Biochemist: The target is a DNA-binding MarR family transcriptional regulator from Pseudonocardiaceae: MDGDVVGRSVALWAEQMPGLDVSASEVLARILRIAQHVEGAENGRLRRRRGRMVANVGDFEVLRALRRIGPPYAMTPSQLRAEMLISSSGLTGRLHRLERDGWITREASADDQRSVLVTLTREAVSDLDDDIAEHFAFEDDLLAPLTRQQRTDLAALLTLLLRRFEDG

The starting design is a minibinder of 75 residues: SILEADLTEEQKEQIEDGIDKLFDQFSNLADDKDVEGMKDVAEEFEEKFSHLDGELHERFQEYLEVMQEVIKELQ

A model of the two together, with the target as the first chain:
């Protein structure tokens, strides 16, 4: 056994095309597969939670962004896209779903009536802090195989890679 | 209809992932104000998921209603 599916893939390439350097795939393929697993695990947690529905990790990211910016917990969609850690694509449908479920309101901005101001409802502010704490505890558990030092080292390496895409 | 009681937890997760995928596709089209594409995805969504029962049916209905509201708003 080569440990995981990426290790097996690399080993097969070494057999079929000796001399071809596929070592970058050991990193990039694992990043892609881990991202898929983390998204699935986080969506699973959200679907099993009790209370008012949050459909997926993307919806929850919107709520977290509004909560962390502070009172009055309000942003335009353009500001929201800038504050999200994951892709801001698909925001229109996401905001409508969140509004229907009572997490946010959408109102015309006082300064620009063509722009919409997205605000956490009072109930949402009251409900979110325990959910957010559980989210970060759940993520901490996903990293349980790594020591504190390994997590620090990995974050530094991923920062270096991420800057290549965001700077370039 | 597909009986929710006969589904494993893994099967329920796969159905919920499928529902989310089509809703995300719809929402991307809504970002672009592509109303005809939105209608096509809402039709596909209904074809794939309208026969569910239980909580999965309720989830399907809620998402379809959001799709219909967004189409009406942008139309």
């Amino acid at each position: 056994m080569d440990g995981d599916v990426v290790g097996r893939s690399v080993a097969l390439w070494a057999e079929q095309m000796p001399g071809l350097d596929v070592s970058a795939s050991e990193v990039l393929a694992r990043i892609l597969r881990i991202a898929q697993h983390v998204e699935g695990a986080e969506n699973g947690r959200l679907r099993r939670r009790r209370g008012r529905m949050v459909a997926n990790v993307g919806d929850f990211e919107v709520l977290r962004a509004l909560r962390r910016i502070g009172p009055p917990y309000a942003m335009t969609p353009s500001q929201l896209r800038a504050e999200m850690l994951i892709s801001s694509s698909g925001l229109t449908g996401r905001l409508h779903r969140l509004e229907r479920d009572g997490w946010i309101t959408r109102e015309a901005s006082a300064d620009d009536q063509r722009s919409v101001l997205v605000t956490l409802t009072r109930e949402a502010v009251s409900d979110l802090d325990d959910d957010i704490a559980e989210h970060f505890a759940f993520e901490d558990d996903l990293l349980a195989p790594l020591t504190r030092q390994q997590r620090t080292d990995l974050a530094a390496l991923l920062t270096l890679l991420l800057r290549r895409f965001e700077d370039g | 209809s597909i009986l929710e009681a006969d589904l494993t937890e893994e099967q329920k997760e796969q159905i919920e992932d499928g529902i989310d995928k089509l809703f995300d596709q719809f929402s991307n089209l809504a970002d672009d104000k592509d109303v005809e594409g939105m209608k096509d995805v809402a039709e596909e969504f209904e074809e794939k998921f309208s026969h569910l029962d239980g909580e999965l049916h309720e989830r399907f209905q809620e998402y379809l209603e959001v799709m219909q509201e967004v189409i009406k708003e942008l139309q």

Where do they meet?

Structural biologist: Every structure and effect here is predicted by a model, not measured. The target site is rich in arginine, with R47, R48, R81, R94, R97 and R100, and exposes backbone around G90 and G93, where a loop enters a helix. Binder helix 1 runs from target R47 and R48 to that backbone, while helix 3 lies against target M53, H96, R97 and R100.

Biochemist: What does E16W do, in binder helix 1?

Structural biologist: It ranks better and becomes the baseline. The glutamate lies against target R47 and forms a salt bridge with it; tryptophan keeps the packing without the charge pair. A broad ring against the arginine may be worth more than an exposed salt bridge.

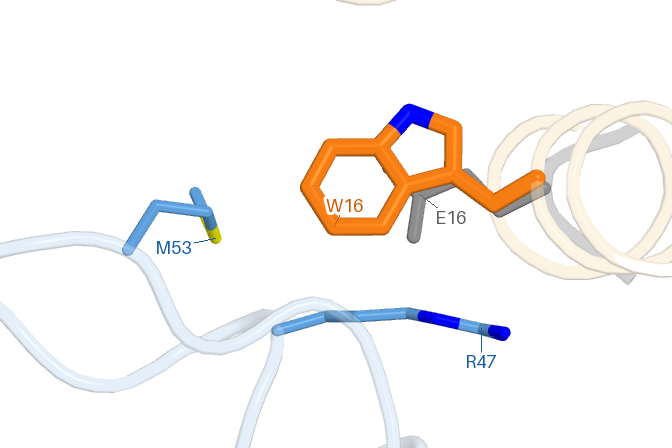
E16W beside target R47 and M53, with the old side chain gray, the new one orange and target residues blue. Only one of the repeated predictions is pictured each time, with dashes for its possible hydrogen bonds; the description keeps to bonds found in a majority of the models.

Biochemist: And D31Q, farther along that helix?

Structural biologist: Predicted affinity falls sharply, so D31 stays. The aspartate pairs with target R81 and hydrogen bonds to T92 and the backbone of G90, L91 and T92. The variant cannot be placed reliably, but a longer, neutral side chain would plausibly disrupt that network.

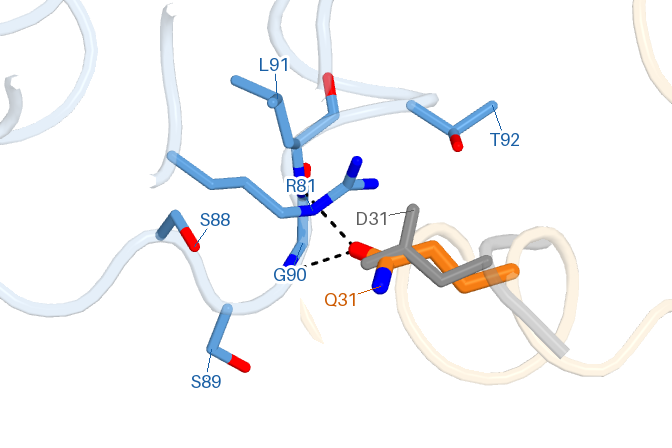
D31Q with target R81 and the stretch from S88 to T92.

Biochemist: What about W16R?

Structural biologist: That variant ranks far worse, and tryptophan is kept. No dependable arrangement of the complex emerges. My inference is that replacing the ring beside target R47 with another positive charge brings repulsion.

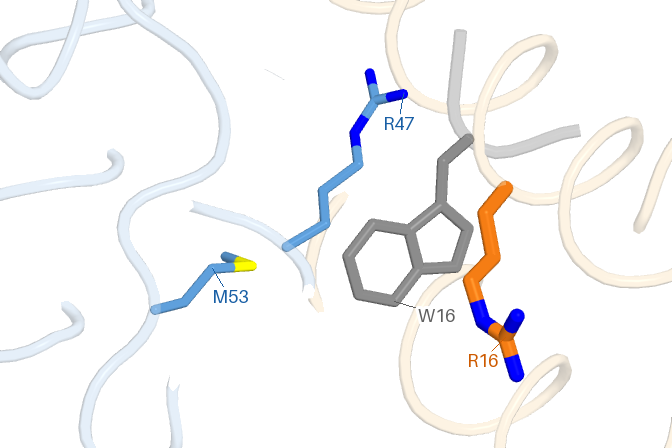
W16R near target R47 and M53.

Biochemist: How does S27H fare in helix 1?

Structural biologist: It is computed to be strongly unfavorable and is dropped. The serine sits against target G90 and hydrogen bonds to the backbone of G90, G93 and R94. Histidine is probably too bulky for so close an approach, though the variant's structure is too uncertain to show it.

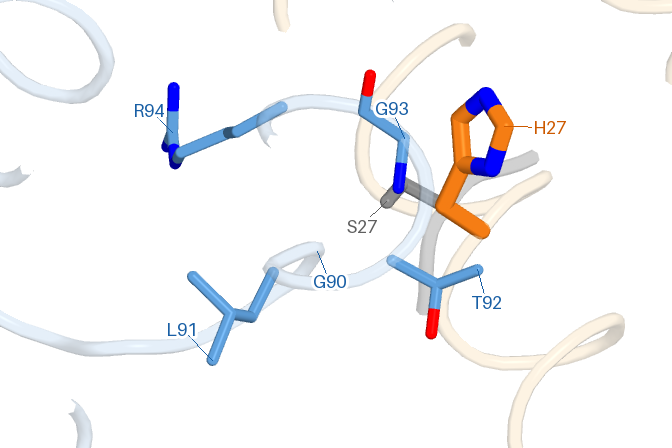
S27H alongside target residues G90 through R94.

Biochemist: And F23T, a turn earlier?

Structural biologist: It comes out far behind in the prediction, so F23 remains. The ring rests on target G93 and R97, and glycine, having no side chain, leaves room for a large neighbor. Threonine presumably cannot fill that space; the model gives no trustworthy contacts for it.

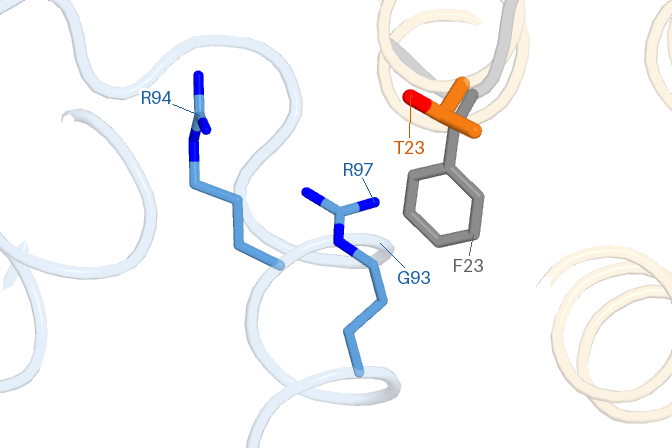
F23T with target G93, R94 and R97.

Biochemist: In helix 3, what happens with E62P and Y63D together?

Structural biologist: Predicted affinity rises, and both enter the baseline. Binder position 63 trades packing against target R97 for a salt bridge with it, while position 62 only grazes target R100 before and after. Binder D20 gains contact with target N56, and binder R59 leaves target M53 and nears the like-charged R97. The new salt bridge may help, but the substitutions are not separated, and proline usually strains a helix.

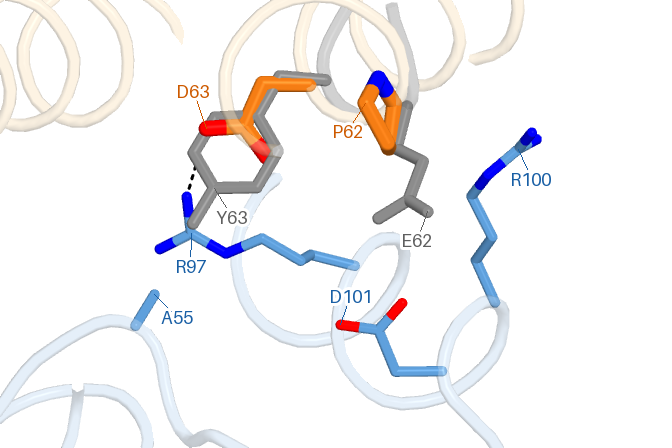
Y63D and E62P with target A55, R97, R100 and D101.

Biochemist: What of E13D in helix 1 with V66L in helix 3?

Structural biologist: The pair is predicted to bind better and is carried forward. Binder E13 has salt bridges to target R47 and R48, whereas the shorter aspartate just brushes R47. Leucine keeps valine's contact with target H96 and exchanges R100 for R97. Binder R59 returns to target M53, and binder D20 loses a hydrogen bond to target N56. Fuller packing by leucine might outweigh the losses, but neither substitution can be credited alone.

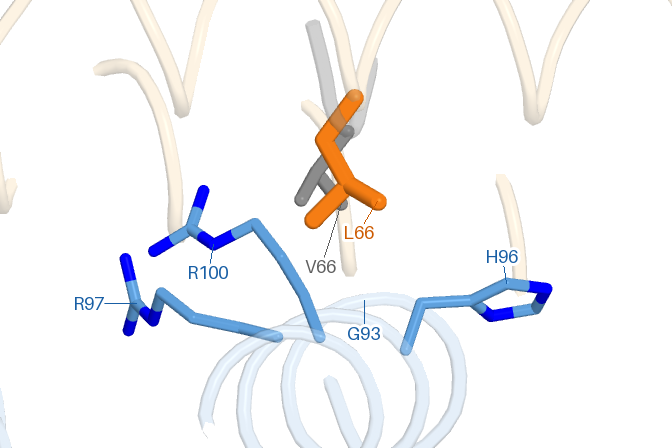
V66L among target G93, H96, R97 and R100.

Biochemist: Suppose helix 1 takes both D20A and S27T.

Structural biologist: That ranks far worse, and neither is kept. Alanine touches target N56 but gives up the salt bridge to R47. Threonine lies against target G90 and G93 without serine's hydrogen bonds to their backbone. Binder D17, A30 and V70 also lose contacts, while binder E9 and K12 reach target R47, suggesting a shift along the whole interface.

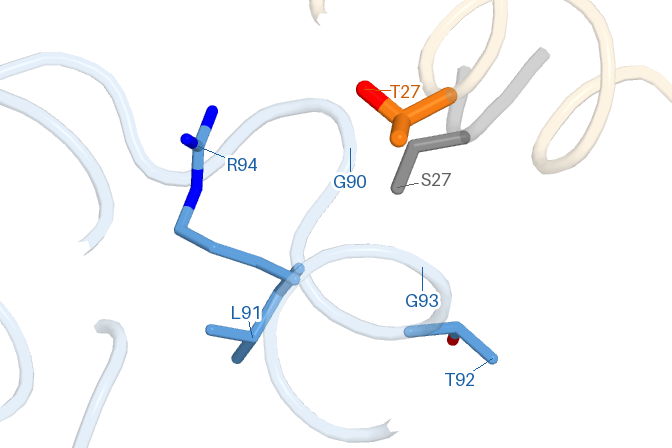
S27T, from the paired variant, with target G90 through R94.

Biochemist: And S27T alone?

Structural biologist: It ranks worse, so serine stays. The same backbone hydrogen bonds disappear, and binder D20 switches from target R47 to N56 and R97. Even an added methyl group seems to crowd this spot, consistent with the histidine result. The pair's larger drop suggests that D20A carries its own cost, at least alongside threonine.

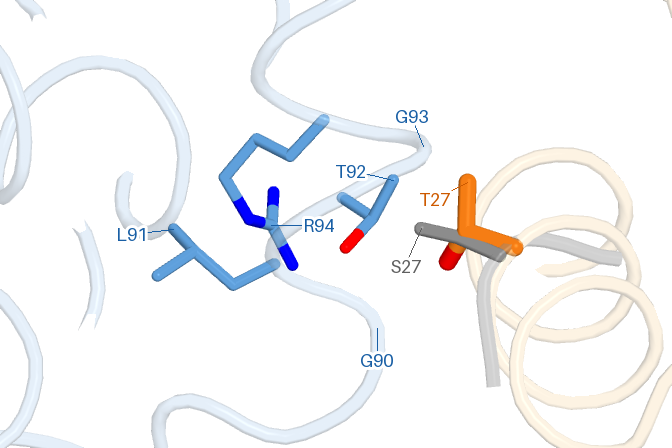
S27T alone, facing target G90 through R94.

Biochemist: How does F23M compare with the baseline?

Structural biologist: It is predicted to bind much worse and is set aside, with no reliable placement on the target. Methionine is hydrophobic but flexible. Taken with threonine, it suggests that the surface at target G93 and R97 prefers a large, flat ring.

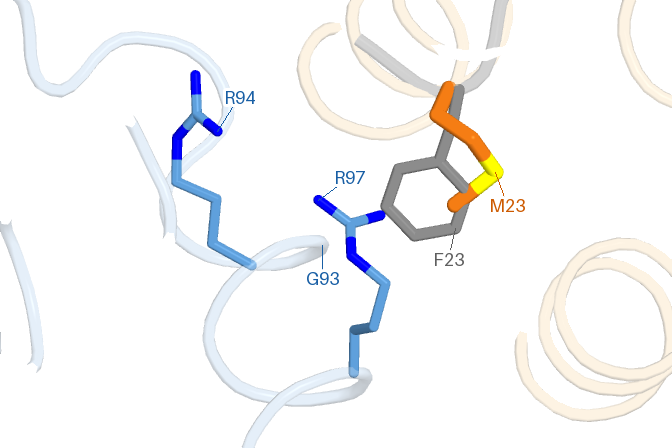
F23M beside target G93, R94 and R97.

Biochemist: What does N28F do in helix 1?

Structural biologist: It comes out ahead in the prediction and joins the baseline. Asparagine's hydrogen bond to the backbone of target G90 gives way to a ring lying against that residue, and exposed glycine plausibly suits an aromatic face. Binder W16 also gains packing with target M53, and binder D20 turns from target R47 to N56 and R97.

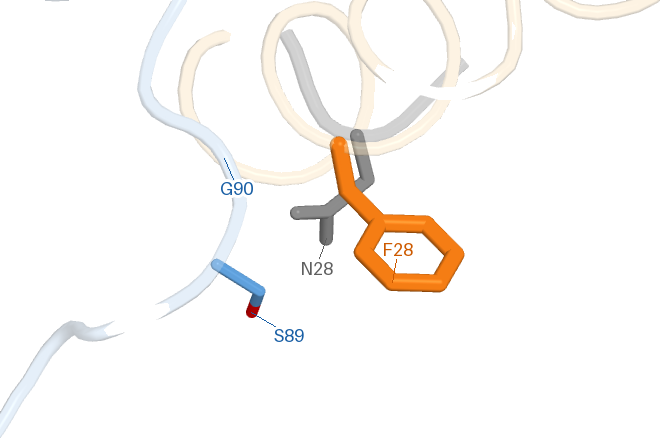
N28F next to target S89 and G90.

Biochemist: And F28R with nearby A30Y?

Structural biologist: Predicted affinity falls steeply, so the baseline stands. Arginine contacts target S89 in place of G90. Tyrosine keeps alanine's contact with target T92 and adds packing and a hydrogen bond with H96. However, binder S27 loses its hydrogen bonds to the target backbone. The new side chains may hold the helix away, so added contacts can come at a neighbor's expense.

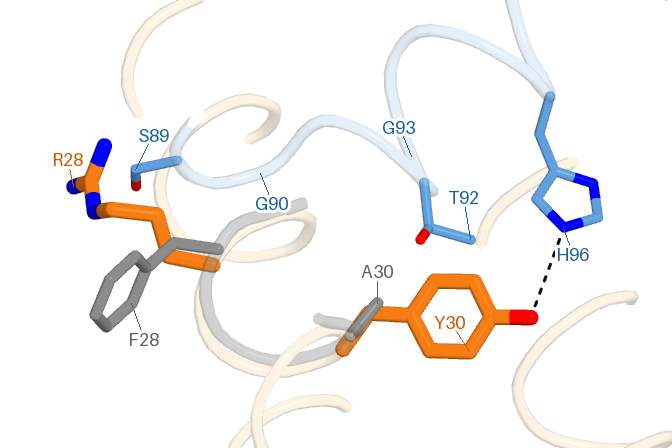
F28R and A30Y with target S89, G90, T92, G93 and H96.

Biochemist: What about R59A in helix 3?

Structural biologist: It is computed to be highly unfavorable, and R59 is retained. The arginine leans on target M53, whereas alanine makes no lasting contact. Binder D13 also loses the salt bridge it makes to target R47 in this baseline, and binder D20 loses its bonds to target N56 and R97. Despite its charge, the long side chain may help seat both helices.

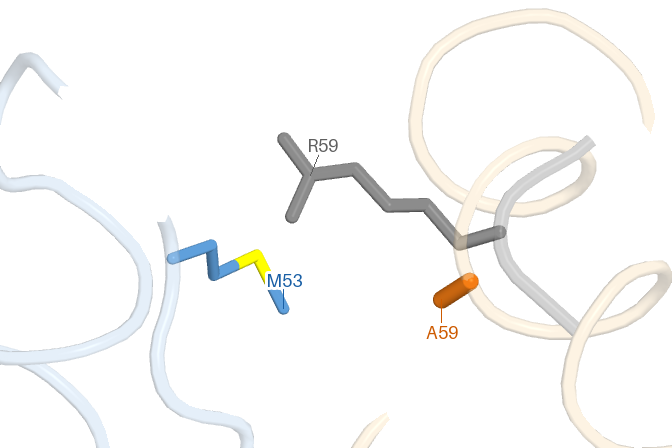
R59A opposite target M53.

Biochemist: How do A30S and P62D fare together?

Structural biologist: They rank far worse and are discarded. The local contacts do not explain it: binder position 30 still touches target T92, and position 62 keeps the backbone hydrogen bond to target R100 seen in this baseline. Farther off, binder D20 replaces D13 in pairing with target R47, and binder D24 loses a hydrogen bond to target N56.

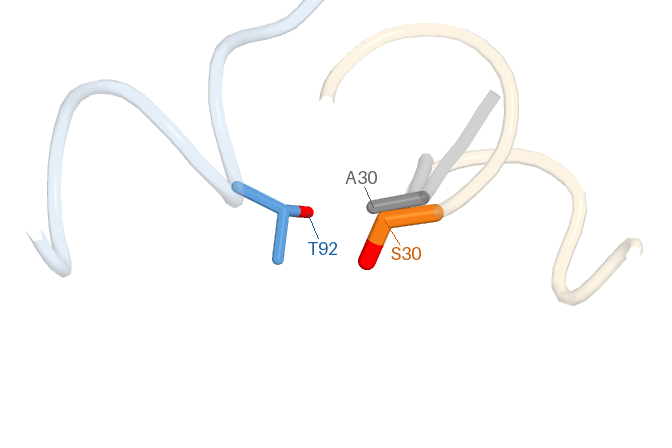
A30S beside target T92.

Biochemist: And D17H in helix 1 with E73T in helix 3?

Structural biologist: That variant comes out behind in the prediction, so both acids stay. Histidine keeps the hydrogen bond to target N43 and touches E39, but forfeits the salt bridge to R47, which gains binder E9 as a partner. Threonine loses glutamate's hydrogen bond to target H96. Either loss could be responsible.

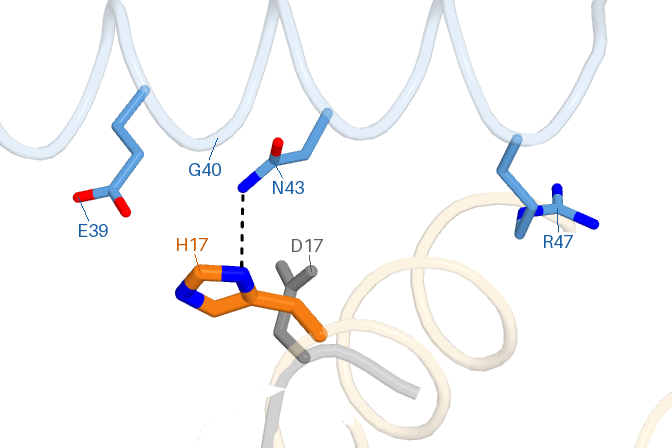
D17H with target E39, G40, N43 and R47.

Biochemist: What happens with P62S and D63L?

Structural biologist: The variant is predicted to bind far worse and is not kept. Serine preserves the backbone hydrogen bond to target R100. Leucine, though, only skims target R97, where aspartate pairs with both R97 and R100. Binder D20 and D24 lose polar contacts too. Removing a negative charge between arginines is a likely cause, although P62S may contribute.

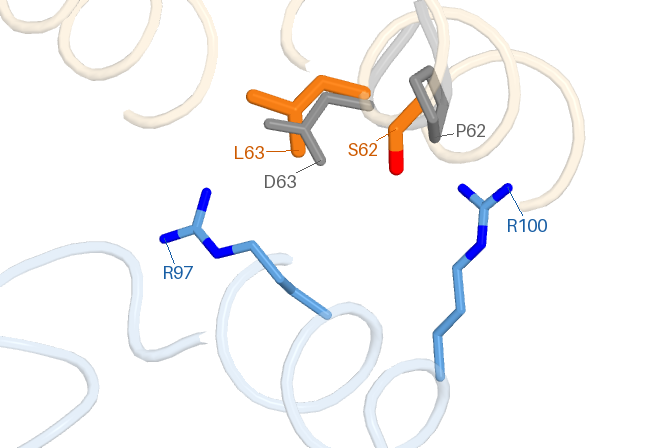
D63L and P62S near target R97 and R100.

Biochemist: And D63H with E73R, also in helix 3?

Structural biologist: It ranks far worse, leaving the baseline unchanged. The complex is too uncertain for new contacts to be read. The variant removes the acids that engage target R97, R100 and H96 and adds positive charge facing a basic surface, which probably hurts, though the blame cannot be divided.

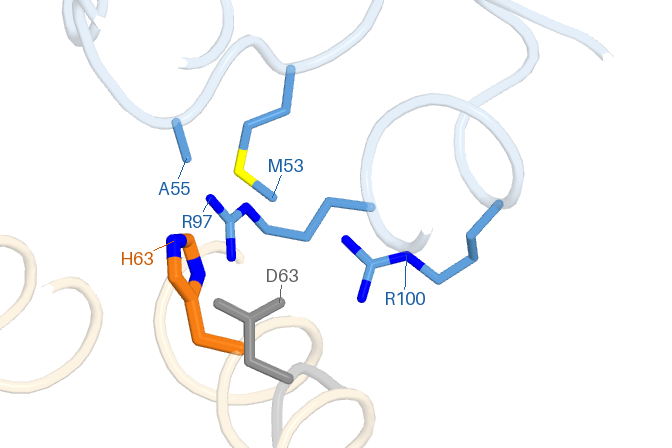
D63H with target M53, A55, R97 and R100.

Biochemist: Which design ranks best overall?

Structural biologist: The one carrying E13D, E16W, N28F, E62P, Y63D and V66L. It ranks far better than the start, and its interface is predicted with confidence: SILEADLTEEQKDQIWDGIDKLFDQFSFLADDKDVEGMKDVAEEFEEKFSHLDGELHERFQPDLELMQEVIKELQ

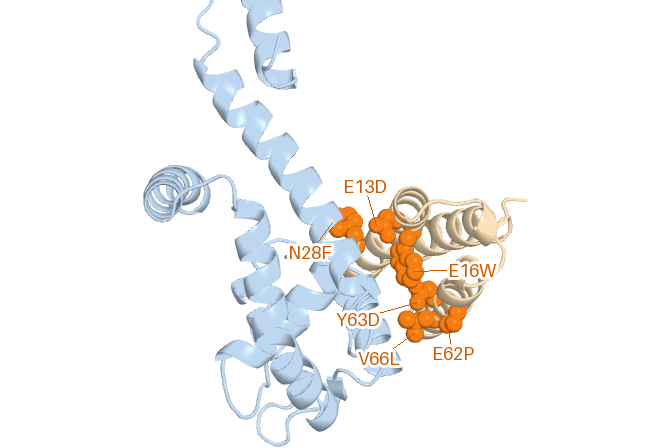
The final complex, with the target pale blue, the binder pale orange and side chains that differ from the start as orange spheres.

Biochemist: So what does this target want from a binder?

Structural biologist: The predictions favor a close fit of helix 1 against the target backbone from G90 to R94. Binder S27 supplies a small hydroxyl side chain and D31 a short carboxylate, while the rings of F23 and F28 cover the target's glycines. Binder W16 adds a ring against target R47 and M53, and the long R59 also rests on M53.

Around these, they favor acids facing the target's arginines, at binder D13, D17, D20, D24 and D63, with binder L66, V70 and E73 gathered around target H96. That support comes from paired substitutions or contacts alone, so it is less certain.

They disfavor extra bulk at binder position 27, loss of the ring at 23, glutamine at 31, arginine at 16 and truncation at 59. More tentatively, they argue against enlarging A30 or removing the acids at 17, 20, 63 and 73.